Mutating a minibinder against a bacterial helix-turn-helix protein

The target was a helix-turn-helix protein from bacteria, with the sequence: MISRRIQAYIKEKGFNQTAIGRKAGLTKMAMSSAMNGKRNLTAEEYVAICNALEVDLDFFTKQEEEVVQ

The starting design was a 94-residue minibinder: SMLEEKIVLQLKPVLIMIIEIIEEILVSDPEAKKSLDKLHNILYGVLKAGRLATKEEMEEIKKLYEDAKNSKDENMQRLARDLKVYIDLVKQAQ

A model of the two together, with the target as the first chain:
Amino acid sequence: MISRRIQAYIKEKGFNQTAIGRKAGLTKMAMSSAMNGKRNLTAEEYVAICNALEVDLDFFTKQEEEVVQ
Amino acid sequence: SMLEEKIVLQLKPVLIMIIEIIEEILVSDPEAKKSLDKLHNILYGVLKAGRLATKEEMEEIKKLYEDAKNSKDENMQRLARDLKVYIDLVKQAQ
Repeated sequence: MISRRIQAYIKEKGFNQTAIGRKAGLTKMAMSSAMNGKRNLTAEEYVAICNALEVDLDFFTKQEEEVVQ
Repeated sequence: SMLEEKIVLQLKPVLIMIIEIIEEILVSDPEAKKSLDKLHNILYGVLKAGRLATKEEMEEIKKLYEDAKNSKDENMQRLARDLKVYIDLVKQAQ
């Protein structure tokens, strides 16, 4: 599920989820509900989140690339 | 070209999310089926084929975007915003 991949990436990078959401134009509650799978992200929100994270739109659908630490 | 393949990959999550929004609308409002079935079929077909929408498919998507944009229904307004994202991304790729 794409929203869980986004949440995991934010946690792994040590980003502030609320701050990323705000950069993407989402309130804290809208971001939290999407990241916890309580609602589907819209395409508009997905694009805004990718832009805020500075990743390409295919980043979270590109499968099982491990993060090297 | 190989650029076209990258664009198709970038559009994939956008199509998935729009299809999910349509499916949500159809669960909550089965009467929307008459107006949304064609759009759902077009988007699902483009997704499964792994290609850009044809000019004919894009014209139909744009028509359905205008219908959704002009509706007073909040779900249709949400769908319209997502369709505009897709339409604009396809336009940028040309």

All structures and binding effects described here are model predictions, and experiments might show something different.

The first mutant, M17K, left predicted affinity about the same. In helix 1 of the binder, M17 had packed against target residues I2, L41, T42, A43 and Y46. Lysine kept L41, T42 and A43, probably through its long hydrocarbon stem, but lost I2 and Y46. New contacts may have compensated: binder K12 formed a salt bridge with target E65, and binder I18 and V85 met target A43 and V47, respectively. The starting design remained the parent sequence.

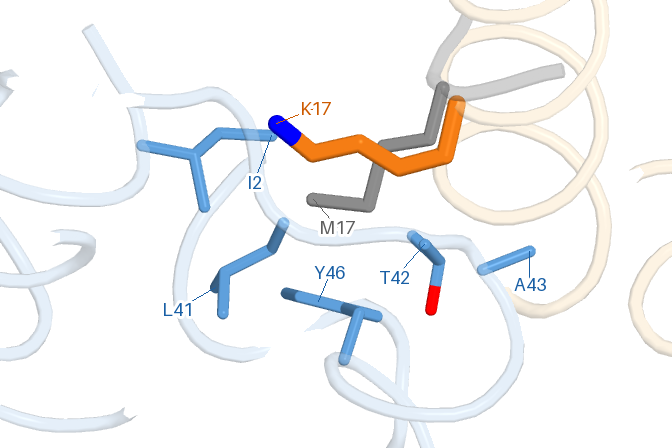
M17K is shown with the old side chain in gray, the new one in orange and target residues I2, L41, T42, A43 and Y46 in blue. These views use one predicted model apiece and draw its polar contacts as dashes; only those that persist from model to model count as bonds in the text.

With V85E, in binder helix 4, the modelled interaction got weaker. Valine had rested against target E44, whereas glutamate lay against target V47. Binder I18 gained contact with target A43, but binder D82 now sat close to the like charge of E44. Adding a carboxylate to this already acidic neighborhood was probably unfavorable, and the mutation was dropped.

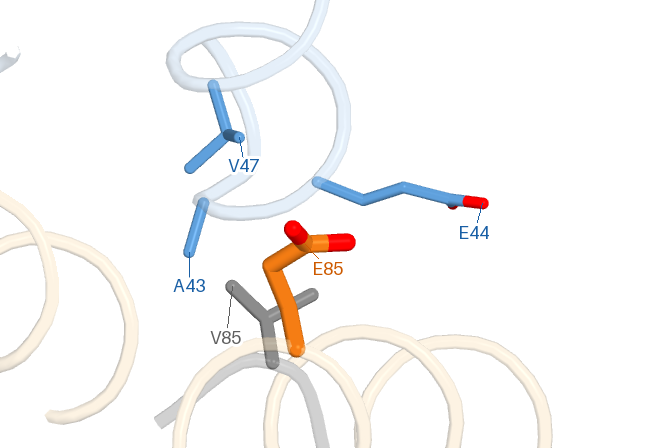
V85E is shown with target residues A43, E44 and V47.

D82I made the binder far less likely to bind, by the model. D82, also in helix 4, had packed against target T42 and A43 and hydrogen-bonded to the backbone of A43 and E44. Isoleucine cannot form such bonds with its side chain. The mutant could not be placed reliably on the target, so its contacts were unknown, and it was discarded.

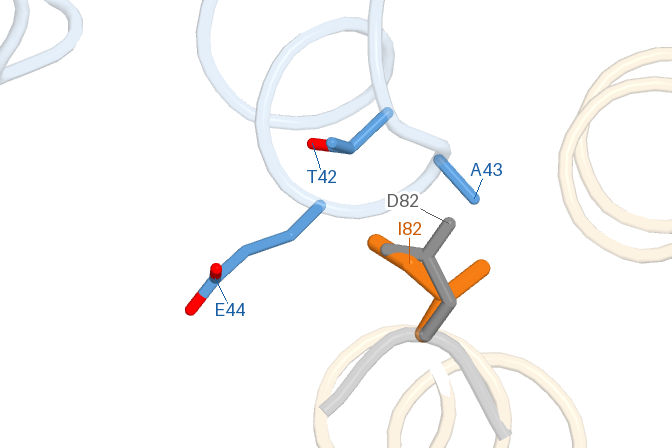
D82I is overlaid on the parent's pose, with target residues T42, A43 and E44.

Predicted affinity also fell sharply with D82N. Asparagine kept the packing and backbone hydrogen bond to target A43, but lost T42 and the bond to E44. Binder R78 also left T42 and binder R81 lost its salt bridge with E44, while binder L9 and V85 picked up target D58 and A43, respectively. A43 and E44 begin a target helix, where exposed backbone NH groups typically favor a negative partner. A neutral amide of similar size was probably a poor substitute for that charge, and aspartate was retained.

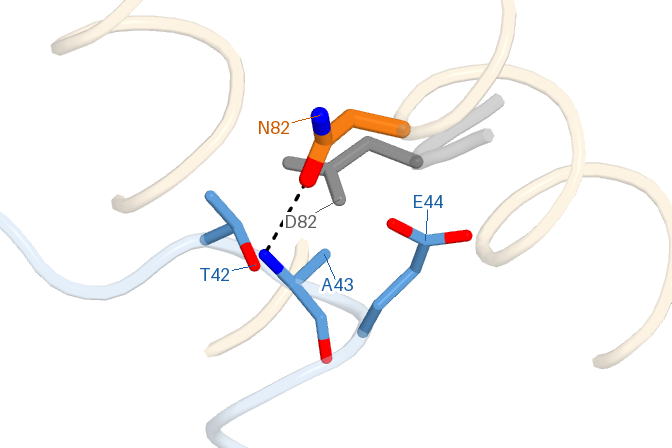
D82N is shown with target residues T42, A43 and E44.

The R78T mutant was more likely to bind, by the model. Arginine at this helix 4 position had packed against target T42, which the shorter threonine only grazed. Meanwhile, binder I18 came into contact with target A43, and binder I21 with T42. Removing a long side chain may have let helix 1 settle against this part of the target. R78T became the new parent sequence.

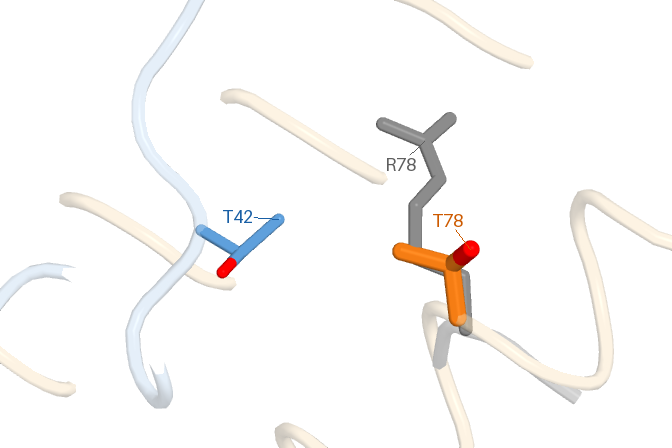
R78T is shown with target residue T42.

L9M made little difference to the modelled interaction. In binder helix 1, leucine had only brushed target D58, and methionine lay against target K62 instead. Exchanging one nonpolar side chain for another beside these charged residues seemed to offer no advantage, so L9 was kept.

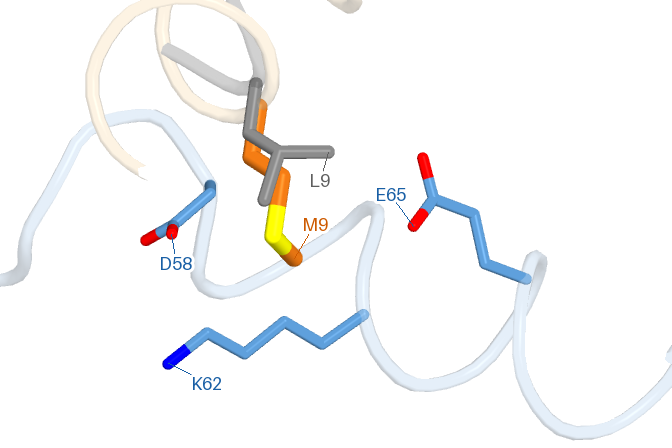
L9M is shown with target residues D58, K62 and E65.

Predicted affinity held steady with I16V. Neither isoleucine nor the smaller valine made a persistent contact with the target from this helix 1 position, so removing a methylene group presumably cost little. The parent sequence was unchanged.

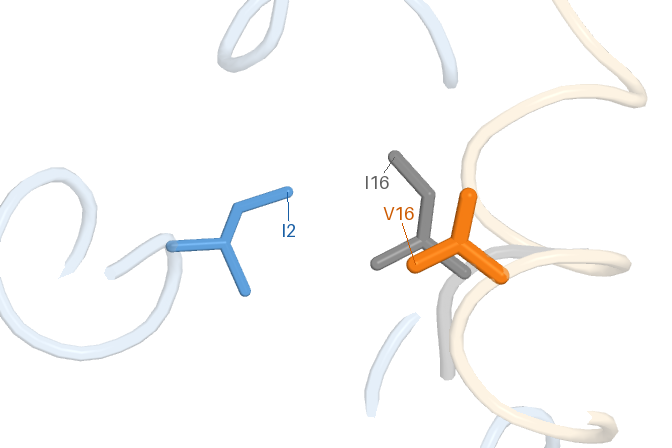
I16V is shown with target residue I2.

A much larger residue at the same site, I16W, likewise left the binder about as likely to bind, by the model. The tryptophan ring found no lasting partner on the target, and binder I21 lost its contact with target T42. Position 16 appeared to tolerate a wide range of sizes without rewarding extra bulk, and isoleucine stayed.

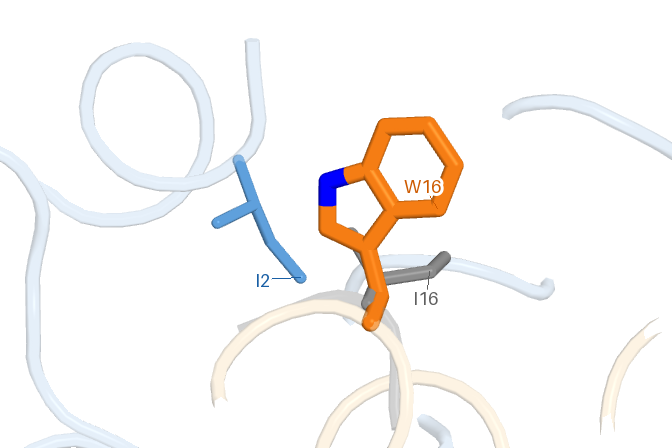
I16W is shown with target residue I2.

The modelled interaction became much weaker with D82M, which was rejected. Aspartate's packing and backbone hydrogen bonds around target T42, A43 and E44 gave way to an uncertain binding arrangement. Methionine is flexible and unbranched, so the earlier loss with isoleucine was unlikely to reflect branching alone. The missing carboxylate offered an explanation common to isoleucine, asparagine and methionine.

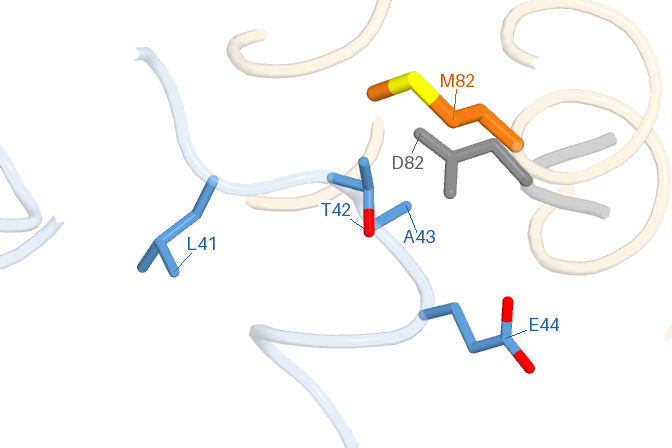
D82M is shown with target residues L41, T42, A43 and E44.

R81F lowered predicted affinity. From binder helix 4, arginine had both packed against target E44 and formed a salt bridge with it. Phenylalanine preserved the packing but could not pair with the charge, and a new contact between binder Q10 and target D56 evidently did not make up the difference. The comparison suggested that the positive charge mattered here, and R81 remained in place.

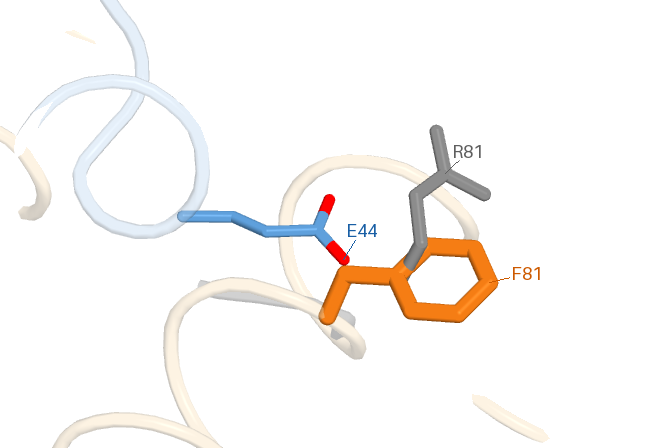
R81F is shown with target residue E44.

With M17L, predicted affinity rose. Leucine touched the same target residues as methionine: I2, L41, T42, A43 and Y46. Nearby, binder I16 gained contact with target I2, while binder I21 lost its packing against T42. These shifts did not clearly explain the gain, although leucine, which favors helices and has fewer rotatable bonds, may have fitted this largely nonpolar patch better than methionine or lysine. The parent sequence now carried both R78T and M17L.

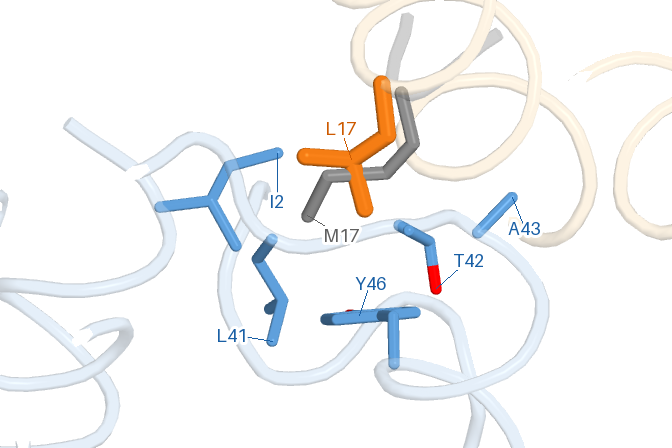
M17L is shown with target residues I2, L41, T42, A43 and Y46.

The D82F mutant was much less likely to bind, by the model. No dependable pose emerged once an aromatic ring replaced the aspartate that had bonded to the backbone of target A43 and E44. Like the other replacements at this position, phenylalanine lacked the negative charge, and its bulk may have added crowding. It was not carried forward.

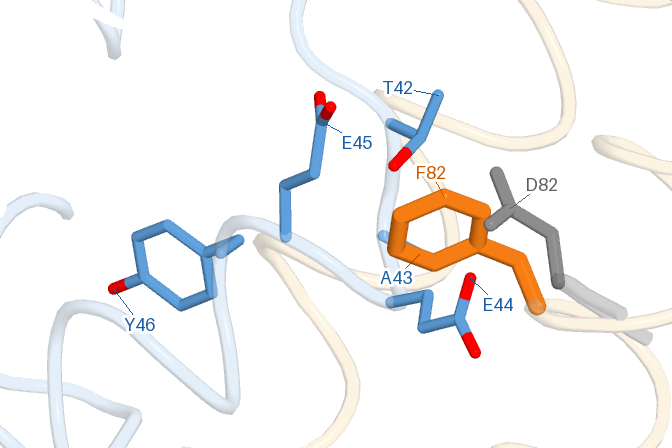
D82F is overlaid on the parent's pose, with target residues T42, A43, E44, E45 and Y46.

Q10N, in binder helix 1, left the modelled interaction essentially unchanged. In the current parent sequence, glutamine hydrogen-bonded to target D56 and packed against D56 and L57. The shorter asparagine kept L57 and bonded to the backbone of target D58 instead, and binder L9 also packed against D58. One polar contact with this loop seemed to stand in for another, and Q10 was retained.

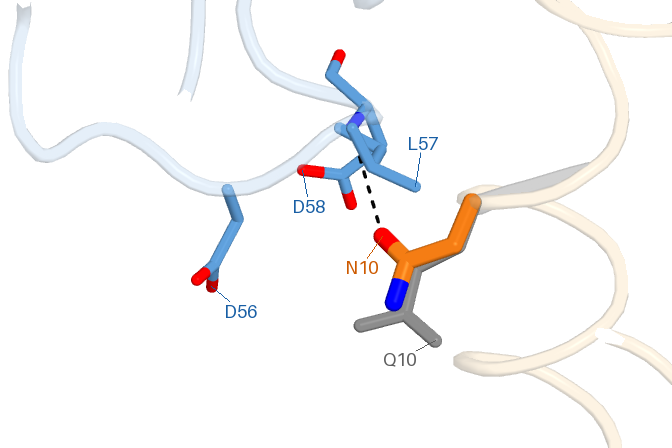
Q10N is shown with target residues D56, L57 and D58.

Q10M had little effect on predicted affinity and was not adopted either. Methionine gave up the hydrogen bond to target D56 and lay along L57 and D58. A side-chain hydrogen bond therefore appeared dispensable at position 10, at least when a flexible residue could still pack against the loop.

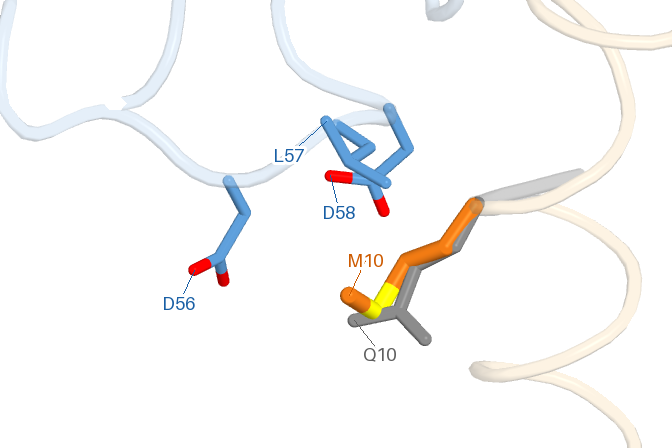
Q10M is shown with target residues D56, L57 and D58.

After I21G, the binder was about as likely to bind as before, by the model. This helix 1 isoleucine had been only lightly touching target N40, L41 and T42, and glycine made no consistent contact. Tolerance of losing the whole side chain suggested that it contributed little to the interface in this parent sequence, which stayed as it was.

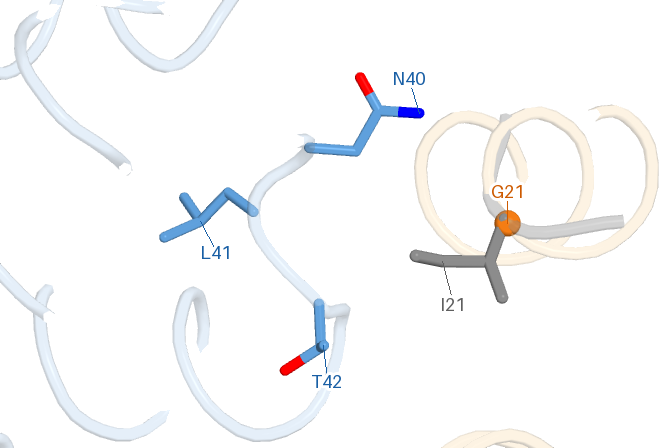
I21G is shown with target residues N40, L41 and T42.

The modelled interaction weakened with Q10L. Leucine packed against target V47 and L57, leaving behind glutamine's contacts with D56, and binder K6 lost its salt bridge to D56. The missing hydrogen bond at position 10 was probably not the whole cause, since methionine also lacked it. More plausibly, the branched leucine sat differently and disturbed the neighboring charge pair, which had survived with asparagine and methionine. Glutamine was kept.

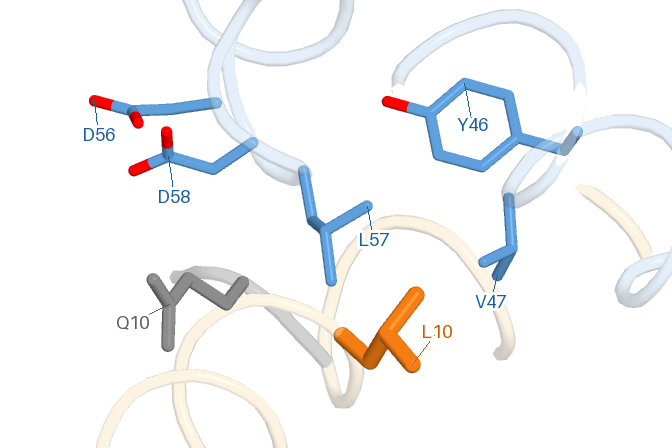
Q10L is shown with target residues Y46, V47, D56, L57 and D58.

The best design overall combined R78T and M17L. By the model, it was far more likely to bind than the starting design, and its interface was predicted with confidence. Its sequence was: SMLEEKIVLQLKPVLILIIEIIEEILVSDPEAKKSLDKLHNILYGVLKAGRLATKEEMEEIKKLYEDAKNSKDENMQTLARDLKVYIDLVKQAQ

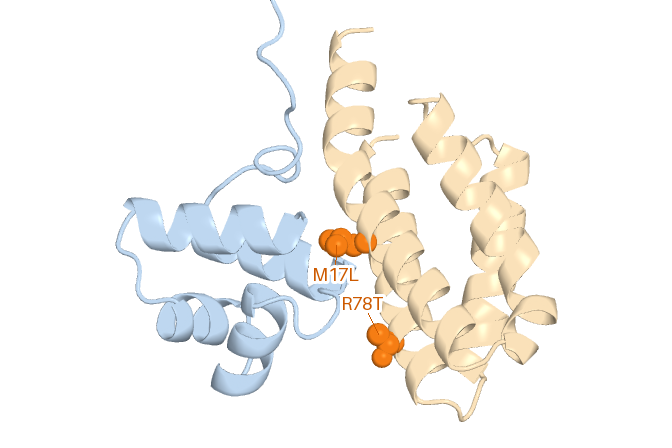
The final complex is shown with the target in pale blue, the binder in pale orange and the side chains that differ from the start as orange spheres.

Against this target, the predictions favored an interface built from binder helices 1 and 4. The strictest preference was for aspartate at binder position 82, facing the backbone of target A43 and E44. Beside it, they favored a positively charged R81 paired with target E44, valine over glutamate at position 85, and threonine over the longer arginine at position 78. On helix 1, leucine was the preferred residue at position 17, against the mostly nonpolar surface of target I2, L41, T42, A43 and Y46. Position 10 accepted glutamine, asparagine or methionine, all of which left binder K6 paired with the acidic target loop at D56 and D58.

Binder P13 against target Y46 and T61, I18 against A43, E24 bonded to N40, and L89 against L57 also contributed contacts, although these positions, like K6, were never mutated. Positions 9, 16 and 21 tolerated the substitutions tried. The changes to avoid, according to the predictions, were replacing D82, even with asparagine, exchanging the charge of R81 for an aromatic ring, adding an acid at position 85, and placing leucine at position 10.